Target, the F-box/LRR-repeat protein fbxl-1-like from Aphidius gifuensis: MSEKRICVERDQQTSDNGDKDEKKIVSNLLDCDSLAKIFMLLSIPERIDTEKVCTKWKEACELAWYDIKKYKCEPSIGRSYDNRLLTQPYLEKILMRCEYLNISCNITPELANAIVKYCKNLKHLCITNSYHQVTNETALKKLTKLENLESLVLLYSIELSEESIIAISNNCKKLKRLEIPGCVIVPSIPGDSLLSPSVLDELSELQHLEHLDLRAAKNLEDSTIIAIANNCTNLKSLVISGCIAITEKALFALTKLESLQKLDVSVLDISDSFIIKLKGLKELCCVGCEKLTDTGIIQFIKNNPDLEEISVWDVDNITIESVIAADRVTKNRTNEINNITC

Starting design, a 94-residue minibinder: MRILIPLVKEDKQGNLKIIFQLDDFIFVLTVPAELVSEEEIPDFHEQAVRLLFEGEYQDEVFNLREGDLILDIEVPLGDRKIPVRVFVKRRHHR

A model of the two together, with the target as the first chain:
């Protein structure tokens, strides 16, 4: 895609009769929509070069940019073509059209400002911090200004301020997915106690949540489970594995969640009494739940006819009898249990 | 390499169990709790992942098709080498 191709097409058209080279005529006769479909086949750097050819091609490229929904920004181990896409001239074009942004590097306040300024259409944001790095709270607070987010995933966010949790709950009201595994909520002022021991309760204000992942969160308490059960009525998936402060008493509130399909309660202190009350599940993960027995697992499988996956690994009281019972029950169903981990 | 946040618990025998997922595999590291302090767990976990995913035991882990894999490995932690029992299960291999 060069000016030579465009100039040749125009020269043939102005040459009259007849220099009707079929390839040149086809290129010259294509409307912007047809050119955009061709340009959607090009890589991003090729599209940028194509915009330089002529006004018609630039307009066609602008139509083609509407197909870019996802962008992944991560450090390259080697030198790669993707690293050049992170240069300043290309960021504005990519970010303005992006609905999904995955960032696998430490985010800075400057990058957060650029994301907020340019990513007007962003619905899904995933940030993977470097292992052993503390999340930049200033950058995170700026990112909560993305009020149209439907998905926010913060991997390896070791410490989060109370203010950041409140900002997510107040500003990101359209969230359907929130994943902040491994978080520790710290006071806004060093040396102070937390203003609220149950600041994670604020997440229950996100009434559109369908998926919540709080794996190994240090500050998750019974009140939060109860608030989620009462307010997040659309919840389909809940991961609270490793949140050992949660008692079984609070977990019974989760039976109110009629849309719940996936539950991960791994390493929690739960018993058969809890899991036999669960209904409507497609997936249960209860790895390392030491009090569970074959009896409870078998009854759970019977109570959940749509079950597709169960993980009960590292539980001393679970034997081959659970696998045999699962096989017996599924032979008479229209749905199979596809994955049993014992 | 994608490393999920580990789940940590202490069993009744005084062993520290560190449970994590890497790709399709679930790992349980078992080590006497007195050998790894709470502050050392992140480094201990990272070093174990390097041995299992990038190092000496990589082929044994990735070639696991059926059943469980039990490895007894030594995880470097500072100047020490910590004996660890590793239990590996394939998540969708039931």
């Amino acid at each position: 895609m060069s000016e030579k191709r465009i100039c040749v097409e125009r020269d043939q058209q102005t040459s009259d009769n007849g220099d009707k080279d079929e390839k040149k005529i086809v290129s010259n006769l294509l409307d912007c929509d047809s050119l955009a479909k061709i340009f959607m086949l090009l890589s991003i750097p090729e599209r940028i070069d194509t915009e330089k050819v002529c006004t018609k091609w630039k307009e066609a490229c602008e139509l083609a940019w509407y197909d870019i929904k996802k962008y992944k920004c991560e450090p390259s181990i080697g030198r790669s073509y993707d690293n050049r896409l992170l240069t300043q001239p290309y960021l504005e074009k990519i970010l303005m059209r992006c609905e999904y942004l995955n960032i696998s590097c430490n985010i800075t306040p400057e990058l957060a400002n650029a994301i907020v300024k340019y990513c007007k259409n962003l619905k899904h944001l995933c940030i993977t911090n470097s292992y052993h790095q503390v999340t930049n709270e200033t950058a995170l607070k700026k990112l909560t200004k993305l009020e149209n987010l439907e998905s926010l995933v913060l991997l390896y966010s070791i410490e989060l301020s109370e203010e950041s949790i409140i900002a997510i709950s107040n500003n990101c009201k359209k969230l359907k997915r929130l994943e902040i595994p491994g978080c520790v909520i710290v006071p806004s002022i060093p040396g102070d106690s937390l203003l609220s021991p149950s600041v994670l309760d604020e997440l229950s204000e996100l009434q559109h949540l369908e998926h919540l992942d709080l794996r190994a969160a240090k500050n998750l308490e019974d009140s939060t489970i109860i608030a989620i059960a009462n307010n997040c009525t659309n919840l389909k998936s809940l991961v609270i594995s490793g949140c050992i402060a949660i008692t079984e008493k609070a977990l019974f509130a989760l039976t109110k969640l009629e849309s719940l399909q996936k539950l991960d309660v791994s390493v929690l202190d739960i018993s058969d009494s809890f899991i036999i009350k669960l209904k409507g599940l497609k997936e249960l993960c209860c790895v390392g739940c030491e009090k569970l027995t074959d009896t409870g697992i078998i009854q759970f499988i019977k109570n959940n006819p749509d079950l597709e996956e169960i993980s009960v690994w590292d539980v001393d009281n679970i034997t081959i009898e659970s696998v045999i019972a699962a096989d017996r029950v599924t032979k008479n169903r229209t749905n199979e249990i596809n994955n049993i981990t014992c | 390499m994608r490393i999920l946040i580990p789940l940590v618990k202490e069993d009744k025998q005084g062993n520290l169990k560190i449970i994590f997922q890497l790709d399709d595999f679930i790992f349980v590291l078992t080590v006497p709790a007195e050998l790894v302090s709470e502050e050392e767990i992140p480094d201990f976990h990272e070093q174990a992942v390097r041995l299992l995913f990038e190092g000496e035991y990589q082929d044994e882990v990735f070639n696991l098709r059926e059943g469980d894999l039990i490895l007894d490995i030594e995880v470097p932690l500072g100047d020490r080498k910590i004996p660890v029992r590793v239990f590996v299960k394939r998540r969708h291999h039931r």

The site consists mostly of target loops. On one side, the binder's Ile3, Ile5 and Leu7 run past target Tyr156, Pro181, Arg215, Ser241 and Val267, while its first helix meets target Tyr131 and His132. On the other, binder strand residues Ile26, Val28 and Phe87 gather around target Trp313, next to the acidic Asp314. All structures here are predictions, and statements about binding are computed from their interfaces, not measured.

The first variant mutates the binder's arginine 94 to histidine, and predicted affinity stays about the same. This terminal loop residue only grazes target Asn338 as arginine and has no lasting contact as histidine, so there seems little to lose. The starting design remains the current lead.

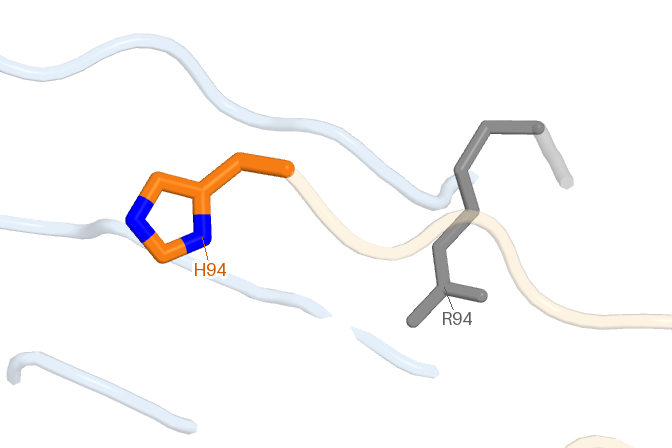
Arginine 94 to histidine, with the old binder overlaid on the new pose, the old side chain gray and the new one orange; target residues, otherwise blue, are too distant to be drawn. Dashes in these pictures mark polar contacts in a single prediction; the discussion ignores those that don't recur across predictions.

Changing leucine 7 to valine is predicted to diminish binding. From the first strand, leucine rests against target Arg215, Ser241 and Val267, whereas the valine variant cannot be placed on the target with confidence. The shorter side chain may fail to reach across this patch.

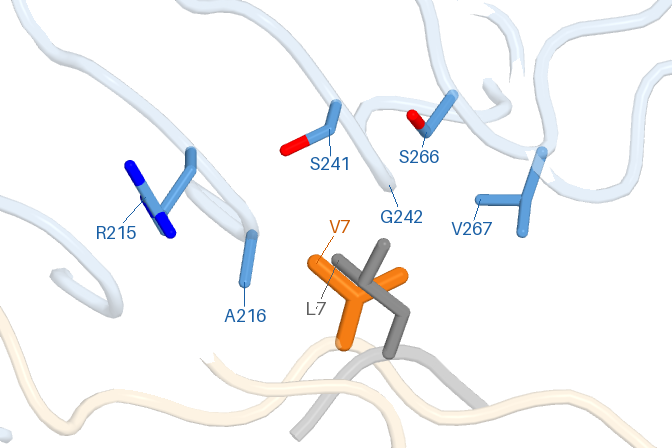
Leucine 7 to valine, near target Arg215, Ser241 and Val267.

A variant combining leucine 7 to glutamine with aspartate 43 to serine is predicted to bind far more weakly. It replaces the same well-packed leucine and a helix residue that just brushes target His132, and no reliable complex emerges. A flexible glutamine may fill the leucine's place poorly, but the effects of the two mutations cannot be separated.

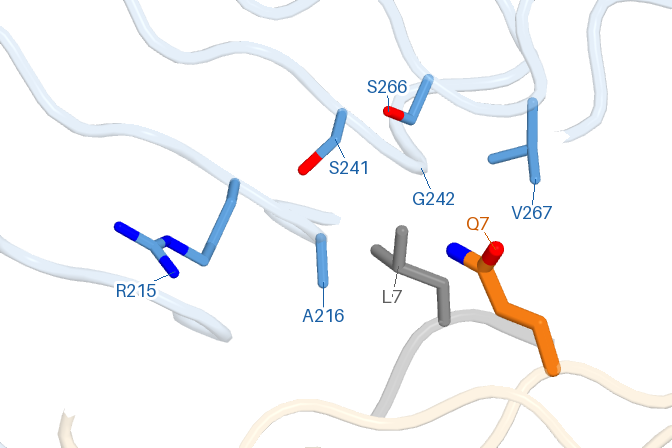
Leucine 7 to glutamine, with target Arg215, Ser241 and Val267.

Mutating aspartate 43 to asparagine leaves predicted binding essentially unchanged. Both side chains only skim target His132, which suggests that the negative charge matters little here.

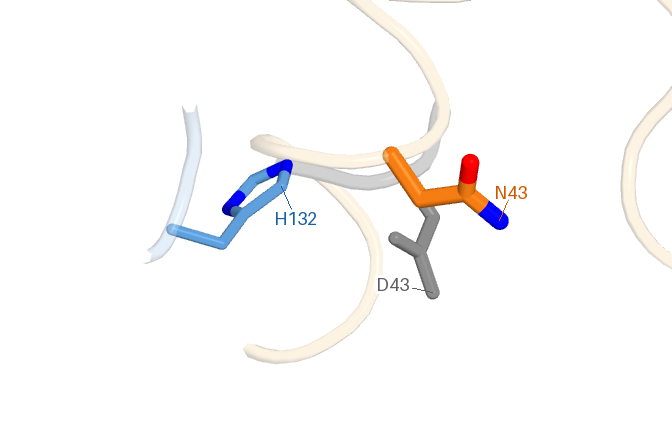
Aspartate 43 to asparagine, beside target His132.

With glutamate 46 to tyrosine and valine 88 to tyrosine together, predicted affinity holds level. In the binder's helix, Tyr46 still leans on target Tyr131 but lacks the glutamate's hydrogen bond to target His132. A new hydrogen bond from the backbone of binder Pro42 to target Tyr131 may compensate. Position 88, in the fifth strand, has no consistent target contact in either form.

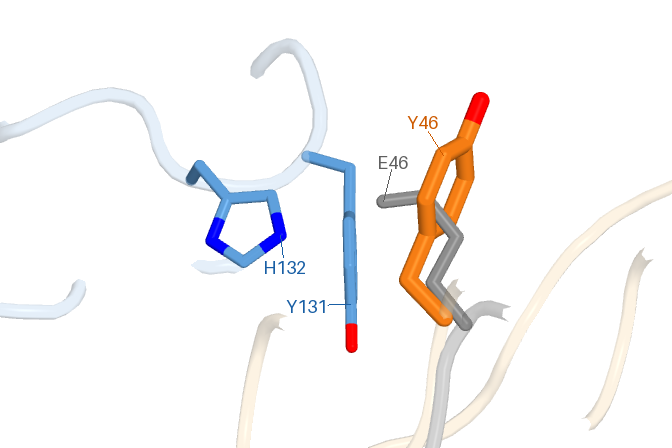
Glutamate 46 to tyrosine, with target Tyr131 and His132.

Aspartate 43 to glutamate makes no appreciable difference to predicted binding. The longer acid stays at the fringe of target His132, so its extra reach finds no new partner.

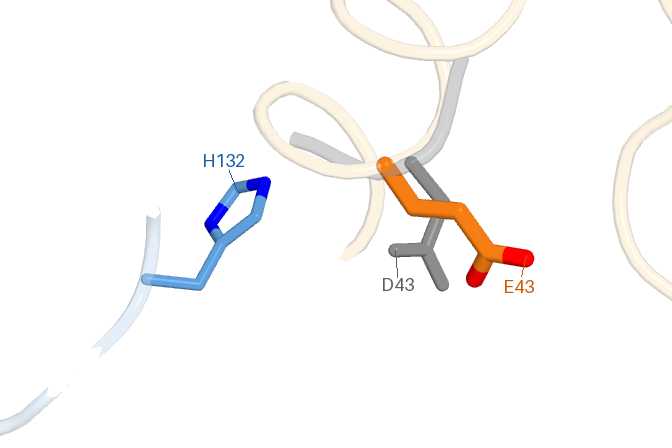
Aspartate 43 to glutamate, beside target His132.

The phenylalanine 87 to tryptophan variant is predicted to bind about as tightly as the current lead. Either ring, projecting from the fifth strand, lies against target Trp313, and more aromatic surface brings no evident benefit.

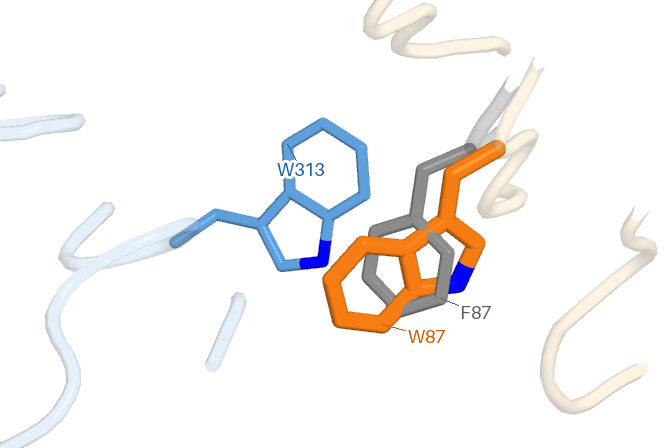
Phenylalanine 87 to tryptophan, with target Trp313.

On mutating isoleucine 5 to glutamate, predicted affinity decreases. This loop isoleucine nestles against target Tyr156, Pro181 and Gly182, with its backbone hydrogen-bonded to target Arg215. With glutamate, the binder's placement becomes uncertain, perhaps because a charged group is costly to bury against that largely nonpolar surface.

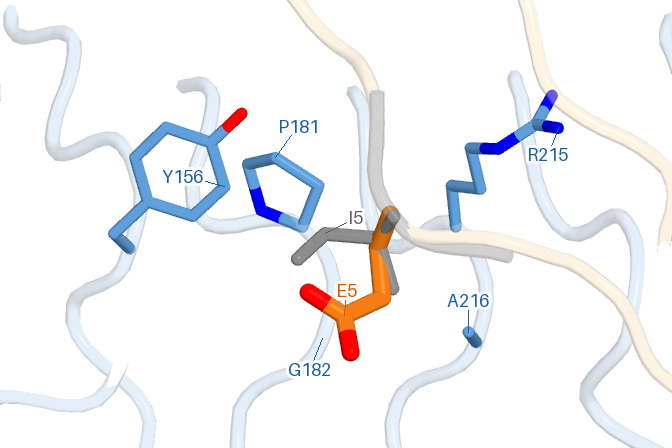
Isoleucine 5 to glutamate, among target Tyr156, Pro181, Gly182 and Arg215.

Mutating phenylalanine 27 to glycine is predicted to boost binding, and this variant becomes the current lead. The position, in the third strand, has only marginal contact with target Trp313 before and after. Elsewhere, binder Ile19 settles against target Val287, while binder Lys9 loses its packing against target Val267. Removing the ring may let the sheet adjust, but the contacts do not clearly explain the gain.

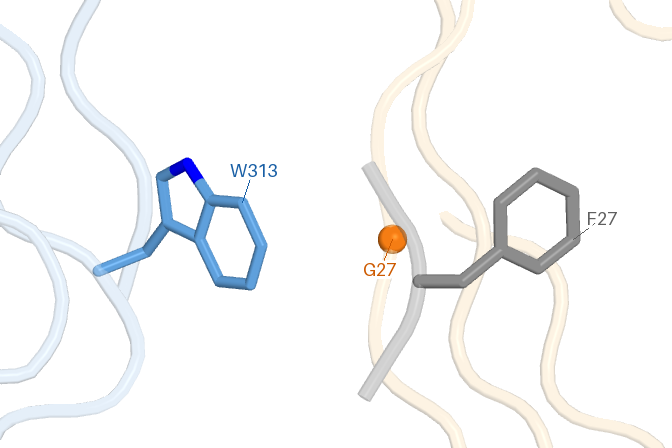
Phenylalanine 27 to glycine, near target Trp313.

Proline 6 to isoleucine is predicted to diminish binding sharply. The proline makes only glancing contact with target Tyr131, yet without it the model finds no dependable binding position. Direct contacts do not account for so large a loss. Proline restricts the backbone, and it may hold this loop in the shape that presents binder Ile5 and Leu7 to the target.

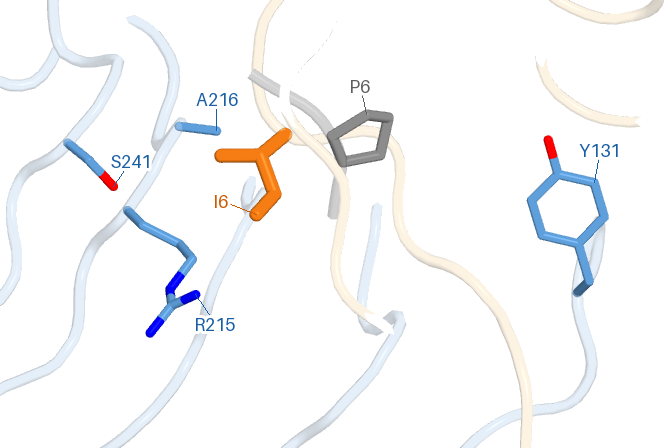
Proline 6 to isoleucine, with target Tyr131, Arg215, Ala216 and Ser241.

The valine 28 to arginine variant is predicted to bind more tightly and takes over as the current lead. From the third strand, valine contacts only target Trp313. Arginine keeps that contact and extends to target Asp314, forming a salt bridge. Its long, positively tipped side chain appears well matched to an aromatic ring with an acid beside it. Binder Ile26 also gains contact with target Val287.

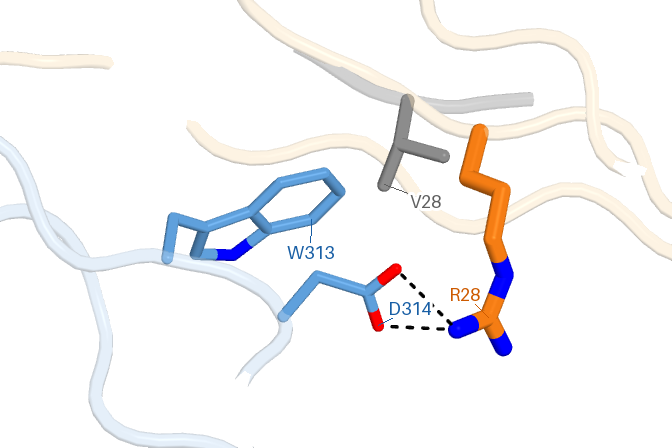
Valine 28 to arginine, with target Trp313 and Asp314.

When phenylalanine 87 to lysine is paired with arginine 91 to lysine, predicted affinity increases, and both mutations are carried forward. Binder Lys87 lies along target Trp313, as the ring does, and adds packing and a salt bridge with target Asp314. Loop position 91 merely trades a faint contact with target Ser311 for one with Thr341. Hydrogen bonds also appear between binder Asp68 and target Trp313, and between the backbones of binder Arg94 and target Asn338. The salt bridge is a plausible contributor, but neither mutation is tested alone.

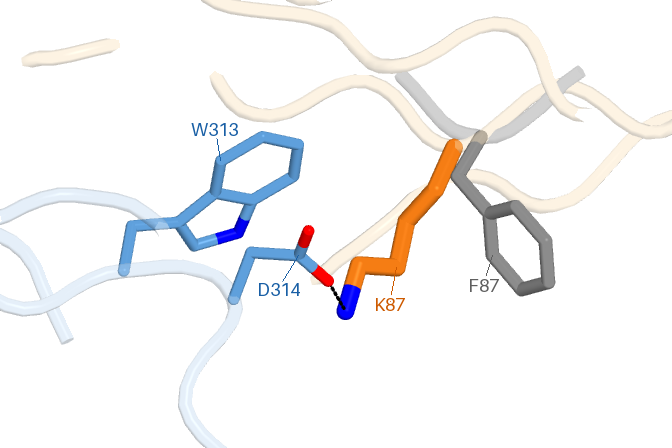
Phenylalanine 87 to lysine, with target Trp313 and Asp314.

Changing isoleucine 26 to leucine has little effect on predicted binding. This third-strand residue stays against target Trp313 but loses Val287, and the binder's tail gives up contacts with target Asn338 and Asn339. Those contacts seem dispensable here. The current lead keeps isoleucine.

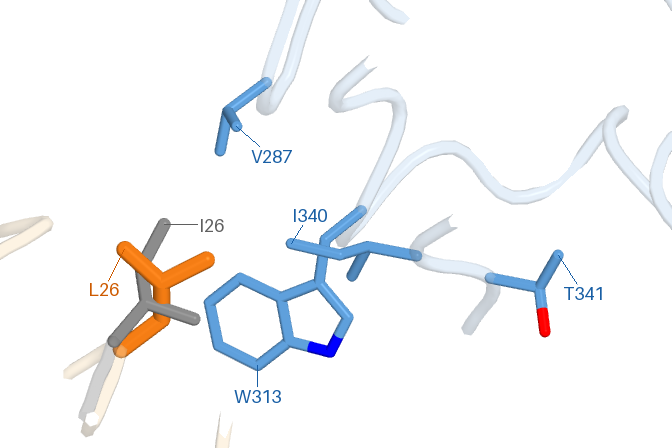
Isoleucine 26 to leucine, near target Val287, Trp313, Ile340 and Thr341.

Leucine 4 to proline is predicted to boost binding, giving a new current lead. Leucine presses against target Arg215, while proline only lightly meets target Tyr131 and Tyr156. Its neighbours rearrange: binder Ile5 now packs against target Arg215 but loses its backbone hydrogen bond to it and its contact with target Gly182, and binder Leu7 parts from Arg215. These contacts offer no clear reason for the gain, though a second proline may stiffen the loop in a favorable shape.

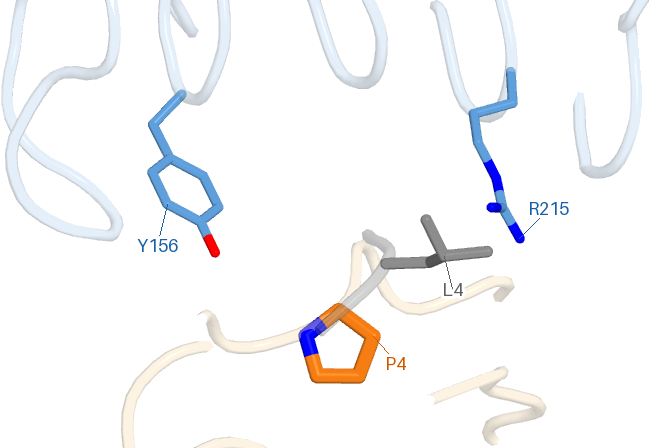
Leucine 4 to proline, with target Tyr156 and Arg215.

With aspartate 68 to asparagine, predicted affinity is much as before. Both forms of this loop residue hydrogen-bond to target Trp313, so a neutral polar group appears to serve as well as the acid.

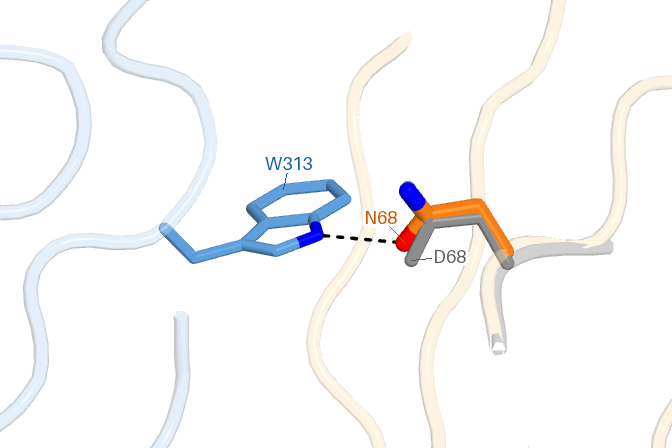
Aspartate 68 to asparagine, beside target Trp313.

Isoleucine 26 to leucine, now made in the lead carrying Pro4, is again neutral for predicted binding. Leucine once more retains target Trp313 and lets go of Val287, while binder Lys87 gains packing against target Asp314. Either branched hydrophobic side chain seems adequate.

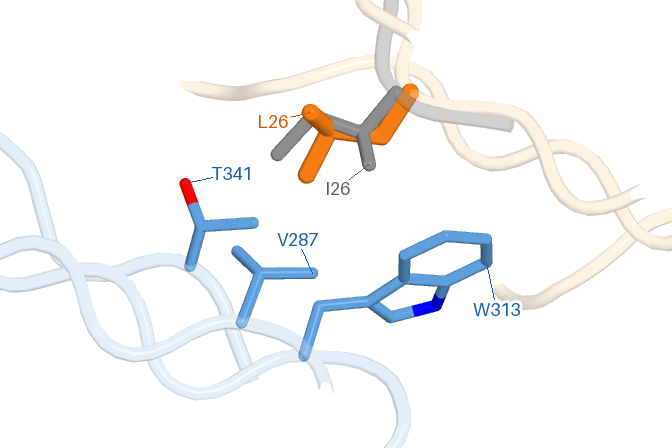
Isoleucine 26 to leucine, with target Val287, Trp313 and Thr341.

The leucine 7 to histidine variant is predicted to bind about as well as the current lead, which stays in place. Leucine here touches target Ser241, Gly242 and Val267. Histidine loses Val267 but keeps the other two and hydrogen-bonds to Ser241, and binder His92 picks up contact with target Asn339. The compact ring may fill the space in a way that valine and glutamine do not, although those were tried in a different background.

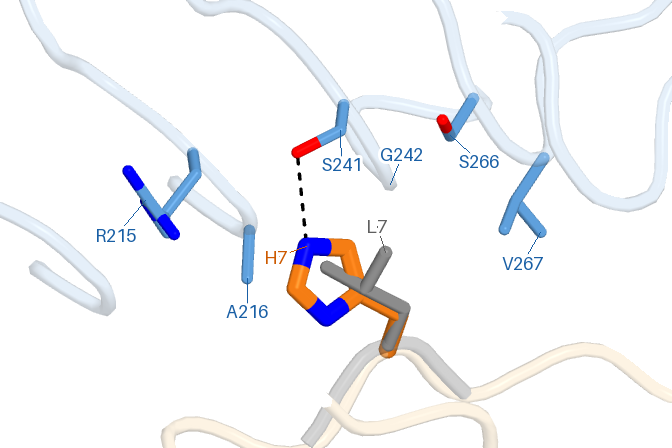
Leucine 7 to histidine, near target Ser241, Gly242 and Val267.

The best design overall carries leucine 4 to proline, phenylalanine 27 to glycine, valine 28 to arginine, phenylalanine 87 to lysine and arginine 91 to lysine. It is predicted to bind far more tightly than the starting design, and its interface is modelled with confidence.

Final design: MRIPIPLVKEDKQGNLKIIFQLDDFIGRLTVPAELVSEEEIPDFHEQAVRLLFEGEYQDEVFNLREGDLILDIEVPLGDRKIPVRVKVKRKHHR

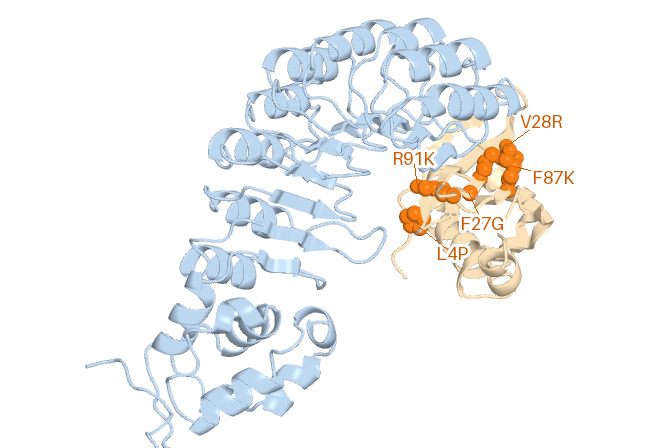
The whole final complex, with the target pale blue, the binder pale orange and the side chains that differ from the start as orange spheres.

Against this target, the predictions favor a binder that surrounds target Trp313 and pairs with the adjacent Asp314. Long, positively charged side chains at binder positions 28 and 87 do both, supported by isoleucine or leucine at 26 and a hydrogen-bonding group at 68. Glycine is preferred to phenylalanine at 27. In the final model, binder Lys91 and Glu38 add salt bridges to target Glu309 and Lys218, respectively.

Across the site, the predictions favor prolines at binder positions 4 and 6, a hydrophobic residue at 5 against target Tyr156 and Pro181, and leucine or histidine at 7 against target Ser241 and Gly242. They disfavor glutamate at 5, isoleucine at 6, valine at 7, and glutamine at 7 combined with serine at 43. Conservative mutations at 43, histidine at 94 and a larger ring at 87 bring no predicted benefit.